Researcher: The target is apoptosis-associated speck-like protein containing a CARD, from Eupercaria: MAPKTAKQLIKGALANLSKENFEKFRDELLDREEEPQVNRNQVEDKTYIVVTDVLVSTFTETGAPAVVAELLKQIGCNNDGEKLEKEISGQSSNPGSSDTVRPSAGAEGGCTGAHFVDKHFVELISRVNGIPSILDELLYKKVITQEAYDEILATPTKSDRMRKLLSGPLRSAGPQGKEVFYQILERTDPYLVEELKKKK

The starting design is an 86-residue minibinder: SLLERLKEEFRRRFSKFASKLPSEAADELRRILGYFERGEFKMAQFLLKRAGKKYAKSEEQIEEYYAARRALRRVIEEKEELEASQ

Structure prediction before any mutation:
Amino acid sequence: MAPKTAKQLIKGALANLSKENFEKFRDELLDREEEPQVNRNQVEDKTYIVVTDVLVSTFTETGAPAVVAELLKQIGCNNDGEKLEKEISGQSSNPGSSDTVRPSAGAEGGCTGAHFVDKHFVELISRVNGIPSILDELLYKKVITQEAYDEILATPTKSDRMRKLLSGPLRSAGPQGKEVFYQILERTDPYLVEELKKKK
Amino acid sequence: SLLERLKEEFRRRFSKFASKLPSEAADELRRILGYFERGEFKMAQFLLKRAGKKYAKSEEQIEEYYAARRALRRVIEEKEELEASQ
């Protein structure tokens, strides 16, 4: 008996979803942050059969099953997602895709921001305001993790929040992450940045 | 306009979702709405998704969460269509 295709595995997984869970599945698919993207008109009011075709055409035969398994877990269908992952492993070589590398959003890739952050460490701890908004942008640009974001926001004082950011996740993010922070600060508090730049 | 009607639908759905969440979420929810009102819809969407994963646990909270997400997606789509049309 020939092994099931990726399309057949996906179709079976989606066919088992309740109406409510299939709607949530489409919502998670449409709001994926990674490329390639699916447009609403491709999947809205479409059957699981059509949505399966869209998934395979968008993510390829090789990539689509992993994406589907991830989406199933995101909607709380963990058993269905794990079942699909086991079926994939049992029929094809495991693609060791590790997408833990986070591209920096730094435009120039220079070291200007890293030098600025390292040089003015103490002043930044005492003088930077609006830390929750800065953390929102750092999280959005994948400079810091959700865990770091939550830990810093749970910290009671402004100075301790900034100290934790600079000494921990921003230090770990390296020069590219510090450049993103510098660009955020330059936009949100240009007077502070200009004042500190005049200091040697 | 369609954009303004879609934005009002999001405000309604988001308010209902927010009313179901514990007080610990209040600061995050205020910032999400702030991003939305400033027109930073993608930031609002990103943070809404994370707030839902963090705080939406009951069946009712999850239902309101997805309703708010759907409403925001419609705002983003309409804004992008308007920009494409110049």
């Amino acid at each position: 008996m020939a092994p099931k295709t990726a399309k057949q595995l996906i179709k079976g997984a989606l066919a088992n979803l309740s109406k409510e869970n299939f709607e949530k599945f489409r919502d998670e698919l449409l709001d994926r942050e990674e490329e390639p993207q699916v447009n609403r008109n491709q999947v809205e009011d479409k059957t699981y059969i059509v949505v399966t075709d869209v998934l395979v055409s968008t993510f390829t035969e090789t990539g689509a099953p992993a994406v589907v398994a991830e989406l199933l877990k995101q909607i709380g269908c963990n058993n269905d997602g794990e079942k699909l992952e086991k079926e994939i492993s049992g029929q094809s070589s495991n693609p060791g895709s590790s997408d833990t590398v986070r591209p920096s959003a730094g435009a120039e890739g220079g070291c200007t921001g890293a030098h600025f952050v390292d040089k003015h460490f103490v002043e930044l701890i005492s003088r930077v305001n609006g830390i929750p908004s800065i953390l929102d942008e750092l999280l959005y640009k994948k400079v810091i993790t959700q865990e770091a974001y939550d830990e810093i926001l749970a910290t009671p004082t402004k100075s301790d929040r900034m100290r934790k950011l600079l000494s921990g996740p921003l230090r770990s993010a390296g020069p590219q992450g510090k450049e993103v922070f510098y660009q955020i600060l330059e936009r949100t508090d240009p007077y502070l940045v200009e004042e500190l730049k005049k200091k040697k | 306009s369609l954009l303004e009607r879609l934005k009002e639908e999001f405000r309604r759905r988001f308010s209902k979702f927010a009313s179901k969440l514990p007080s610990e979420a209040a600061d995050e929810l205020r910032r999400i709405l702030g991003y939305f009102e400033r027109g930073e819809f993608k930031m609002a969407q990103f943070l809404l998704k994370r707030a839902g994963k963090k705080y939406a646990k009951s069946e009712e909270q999850i239902e309101e969460y997805y309703a708010a997400r759907r409403a925001l997606r419609r705002v983003i789509e309409e804004k992008e269509e308007l920009e494409a049309s110049q």

Where do they meet?

Modeller: Binder helices 2, 3 and 4 cover a largely acidic, helical site. One patch includes target Asp27, Glu28, Asp31 and Glu33, and another Asp136, Leu139 and Tyr140. The structures are computed, and every verdict on binding is a prediction drawn from them, not a measurement. Each mutant is compared with the template, the best design so far.

Researcher: What do F46L and R69H do? Binder Phe46 rests against target Glu33, Leu139 and Tyr140, while Arg69 forms salt bridges with target Glu28 and Asp31.

Modeller: They are predicted to destabilize the complex greatly. Leucine keeps the hydrophobic contacts but misses Glu33, and histidine loses both bridges. Either loss could contribute.

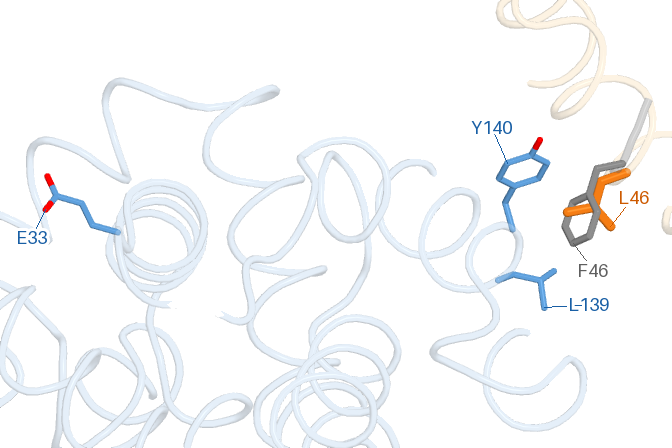
F46L beside target Glu33, Leu139 and Tyr140, with the old side chain gray, the new one orange and target residues blue. Dashes in these pictures mark polar contacts in a single prediction; some don't hold up in repeat predictions, and the text doesn't count them.

Researcher: And Y35R with Q45N? Binder Tyr35 lies against target Asp136 and hydrogen-bonds to it; Gln45 bonds to target Asp31.

Modeller: This is a far poorer predicted binder. Asparagine keeps its bond, but arginine trades Asp136 for target Ser133 and Glu137, near the positive Arg187. That exchange may be the cost.

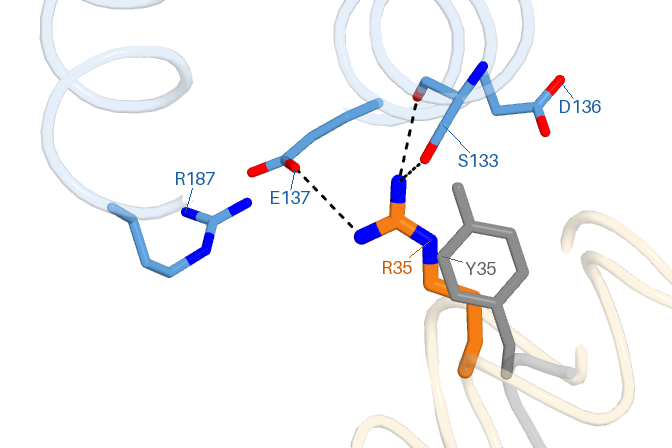
Y35R with target Ser133, Asp136, Glu137 and Arg187.

Researcher: Y35P and F46I replace the rings lying on target Asp136 and Tyr140. What follows?

Modeller: The mutant is a poorer predicted binder. Neither new residue holds a contact, the binder shifts, and its Arg31 loses its partners. Proline may also distort helix 2.

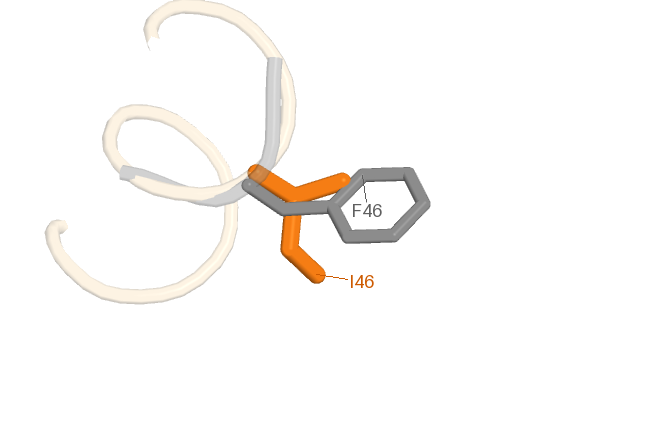
F46I, with the old binder laid onto the new pose.

Researcher: What about K54Y and E80K? Binder Lys54 pairs with target Asp150, while Glu80 has no lasting contact.

Modeller: Predicted binding is about the same, so the template stays. Tyrosine only grazes Asp150, but binder Arg50 picks up that salt bridge, perhaps compensating.

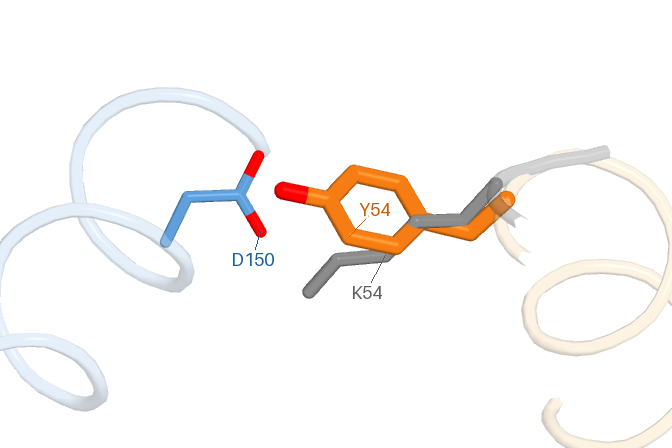
K54Y beside target Asp150.

Researcher: How about R31K with I62Y? Binder Arg31 touches target Pro132, pairs with Asp136 and hydrogen-bonds to Tyr149. Binder Ile62 brushes target Lys24.

Modeller: The pair is predicted to destabilize the complex severely. The binder can no longer be placed reliably, so contacts cannot explain it. Lysine might fail to reproduce arginine's network, or tyrosine might be too bulky.

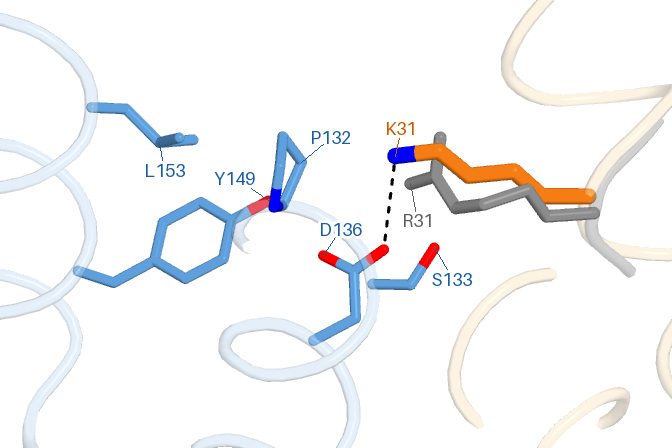
R31K with target Pro132, Ser133, Asp136, Tyr149 and Leu153.

Researcher: E24P and E80R replace binder glutamates in helices 2 and 4 that have no steady partner on the target. How do they fare?

Modeller: They give a better predicted binder, which becomes the template. Neither new residue engages the target, so contacts offer no explanation. A less negative binder may suit this acidic site.

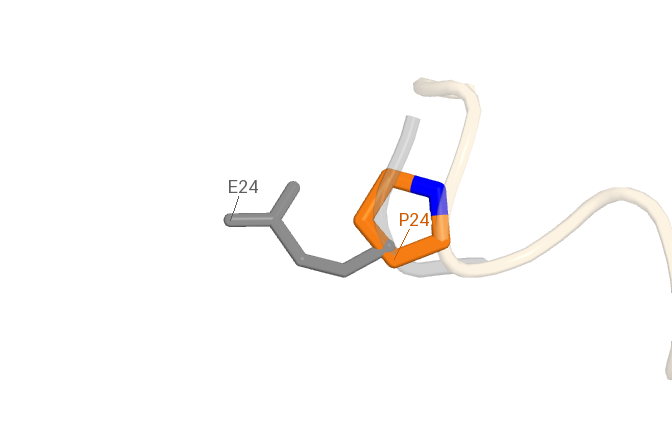
E24P, with no target residue near enough to draw.

Researcher: And M43L with Q61E? Binder Met43, in helix 3, lies across target Asp136, Glu137 and Tyr140; Gln61 has no stable contact.

Modeller: These replacements are predicted to stabilize the complex, and both are kept. Leucine touches only Tyr140, Glu61 stays free, and binder Glu40 now sits near the like-charged target Glu137. The gain isn't obvious from that, though a less flexible side chain may fit Tyr140 well.

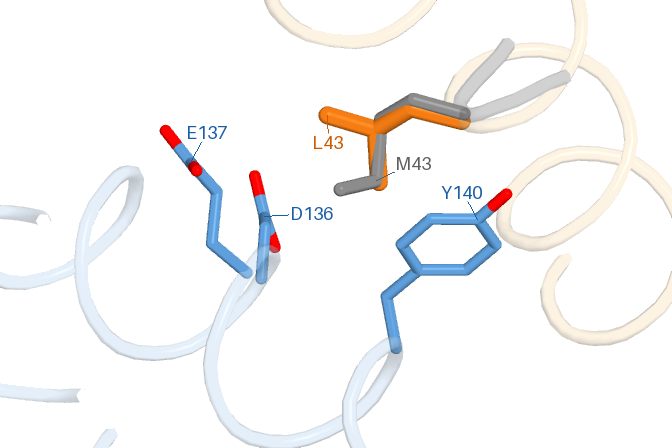
M43L beside target Asp136, Glu137 and Tyr140.

Researcher: What of F46Y and L47I? The binder's Phe46 still meets target Glu33, Leu139 and Tyr140, and its Leu47 leans on target Asp136.

Modeller: That makes a poorer predicted binder. Both positions keep their partners, but binder Arg50 loses a salt bridge it has been making to target Glu33. The added hydroxyl or altered branching may disturb the local fit.

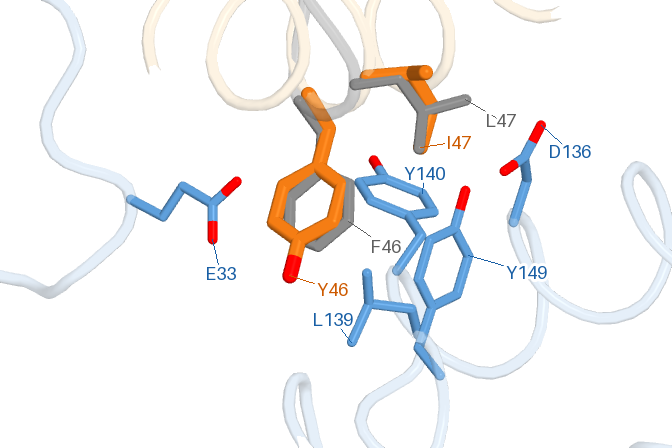
F46Y and L47I among target Glu33, Asp136, Leu139, Tyr140 and Tyr149.

Researcher: Take R50V and R69K. The first arginine pairs with target Glu33, the second with target Glu28 and Asp31.

Modeller: Predicted stability hardly moves, and neither is kept. Lysine preserves both bridges, while valine skims target Leu139 and Gln146. This suggests that Arg50 is dispensable and that either long, positive side chain serves at 69.

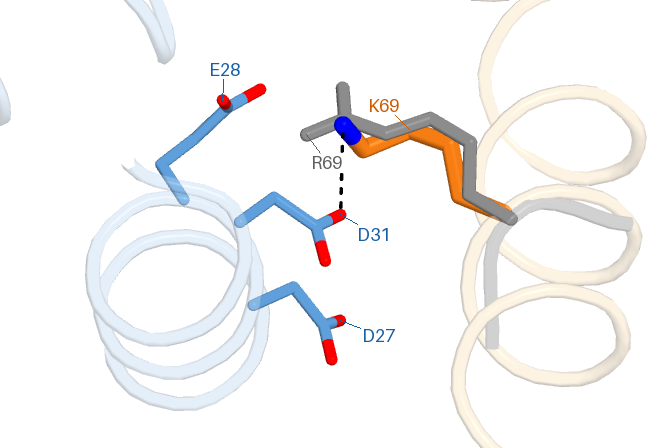
R69K near target Asp27, Glu28 and Asp31.

Researcher: And R69H with R74Q? Binder Arg69 holds those same acids, and Arg74 sits against target Arg40 despite their like charges.

Modeller: Together they are predicted to destabilize the complex. Neither new side chain finds a steady partner. Losing the bridges at 69 probably outweighs any relief from repulsion.

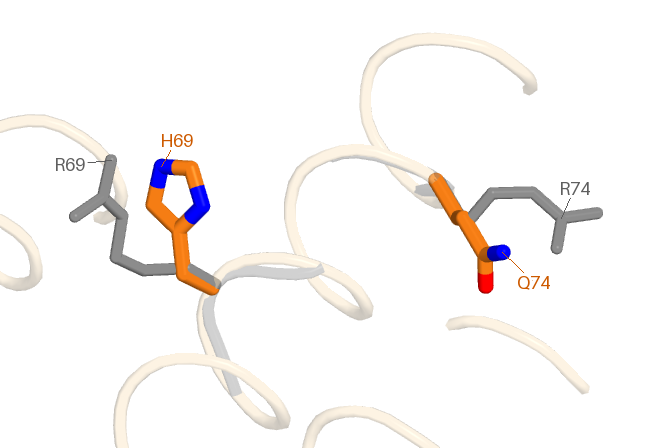
R69H and R74Q, with the old binder overlaid on the new pose.

Researcher: What happens with E28V and I62E? The binder's Glu28 only brushes target Tyr149, as its Ile62 does target Lys24.

Modeller: The result is a better predicted binder and the new template. Valine remains marginal, while Glu62 forms a salt bridge with Lys24. That charge pair is a plausible reason, although neither replacement is seen alone.

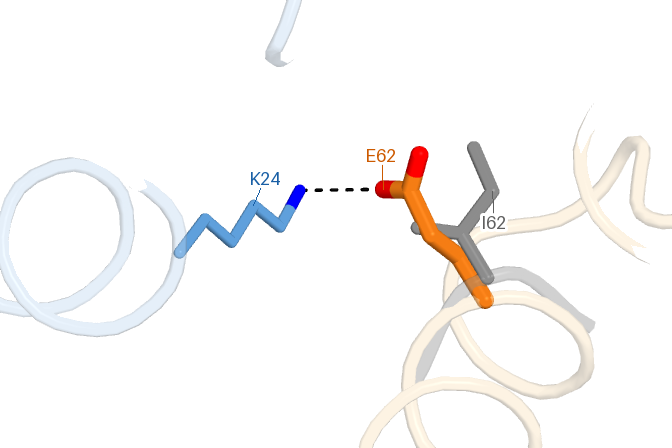
I62E beside target Lys24.

Researcher: How do L47Y and R50V fare? Binder Leu47 contacts target Asp136, and Arg50 pairs with target Glu33.

Modeller: They are predicted to destabilize the complex strongly. The binder moves, both positions disengage, and its Arg31 network is lost. Since R50V is tolerated alongside R69K, the bulky tyrosine is the likelier cause.

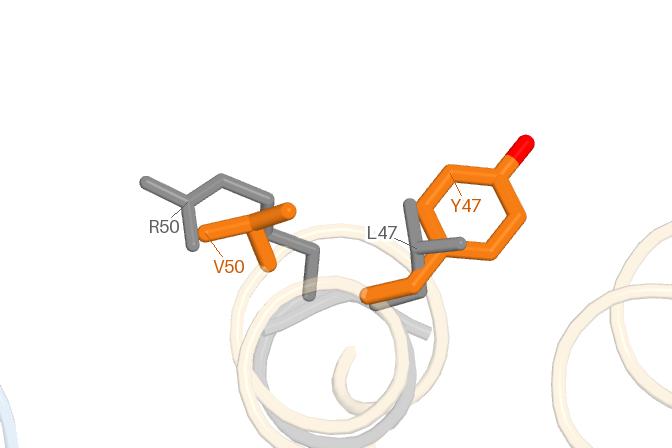
L47Y and R50V, with the old binder superimposed on the new pose.

Researcher: Consider R31Y and Q45R. Binder Arg31 reaches target Pro132, Asp136 and Tyr149, and Gln45 hydrogen-bonds to target Asp31.

Modeller: This mutant is a much poorer predicted binder. In a shifted pose, Arg45 bridges target Asp31 and Glu33, but Tyr31 holds nothing and binder Tyr35 leaves Asp136. The new bridges apparently cannot make up for that.

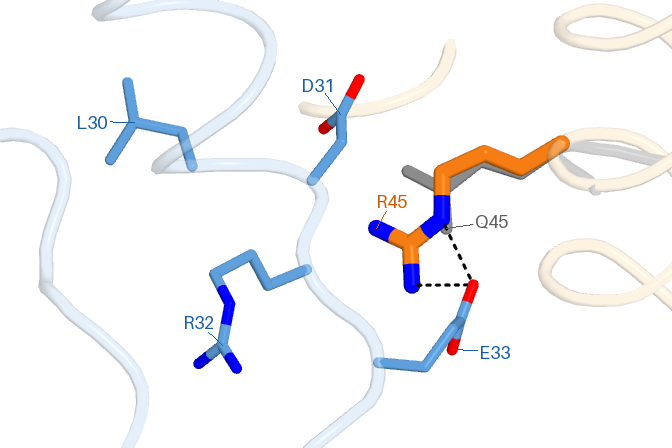
Q45R near target Leu30, Asp31, Arg32 and Glu33, with the old binder laid onto the new pose.

Researcher: And R31F with F46Y, replacing that same arginine and the ring on target Glu33, Leu139 and Tyr140?

Modeller: A large destabilization is predicted. The binder shifts, Phe31 has no partner and Tyr46 merely grazes Glu33. A neutral ring cannot form the salt bridge to target Asp136, which may help fix the pose.

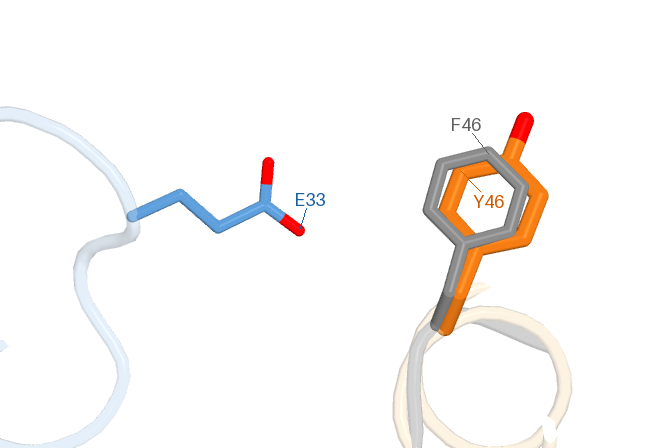
F46Y near target Glu33, with the old binder overlaid on the new pose.

Researcher: What about L43F and Y66H? Binder Leu43 touches target Tyr140; Tyr66 lies on target Lys24 and Asp27 and hydrogen-bonds to target Glu28.

Modeller: They yield a poorer predicted binder. Phenylalanine adds contacts with target Asp136 and Glu137, but histidine keeps none of tyrosine's. The shorter ring at 66 may be responsible, though broader contact at 43 need not help either.

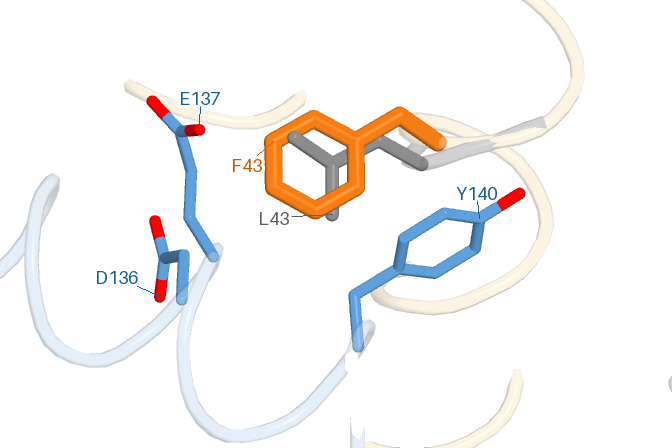
L43F beside target Asp136, Glu137 and Tyr140.

Researcher: R5K and E8K change binder helix 1, where neither residue engages the target. What is predicted?

Modeller: Essentially no change in predicted binding, so the template stands. Neither lysine finds a partner, which suggests that extra positive charge does not help everywhere.

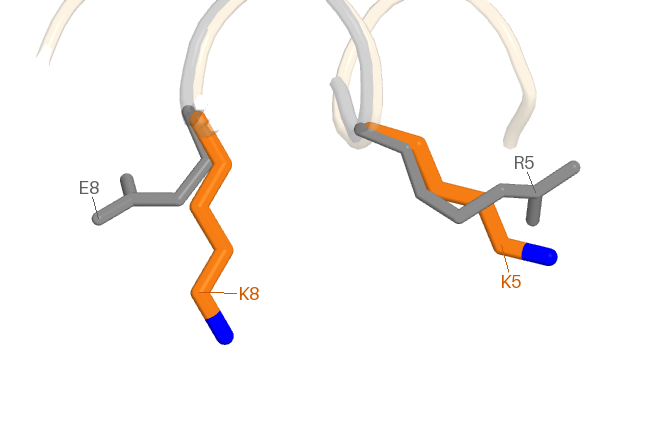
R5K and E8K, with no target residue close enough to show.

Researcher: And R73K with E77K? Binder Arg73 bridges target Asp27 and Asp31, bonds to the Asp27 backbone and touches Leu30. Binder Glu77 pairs with target Arg40.

Modeller: These are predicted to destabilize the complex. The pose changes and neither lysine holds a contact. Lys73 probably lacks arginine's reach and spread of hydrogen bonds, while Lys77 would face a like charge.

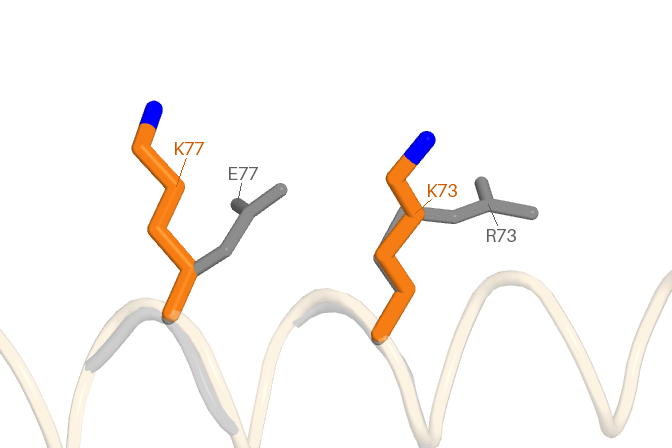
R73K and E77K, with the old binder superimposed on the new pose.

Researcher: Which design is best overall?

Modeller: The template carrying E24P, E28V, M43L, Q61E, I62E and E80R, a far better predicted binder than the start, with a confidently modelled interface: SLLERLKEEFRRRFSKFASKLPSPAADVLRRILGYFERGEFKLAQFLLKRAGKKYAKSEEEEEEYYAARRALRRVIEEKRELEASQ

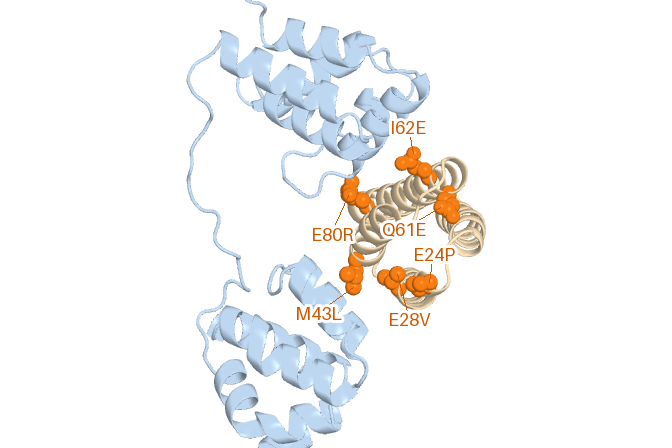
The final complex, with the target pale blue, the binder pale orange and side chains that differ from the start as orange spheres.

Researcher: What does this target want from a binder?

Modeller: The replacements come in pairs, so single-position preferences are inferences. Around target Asp136, the predictions favor binder Arg31 and Tyr35 for polar bonds, with leucine at 47. Against target Tyr140, they favor the hydrophobic Leu43 and Phe46.

For the acidic patch at target Asp27, Glu28 and Asp31, they favor binder Tyr66, Arg73 and either arginine or lysine at 69. Binder glutamates at 62 and 77 complement target Lys24 and Arg40. Binder positions 5, 8, 50 and 54 look tolerant.

The predictions argue against replacing binder Arg31 or Tyr35, reshaping Phe46, putting a large ring at 47, using histidine at 66 or 69, or placing lysines at both 73 and 77.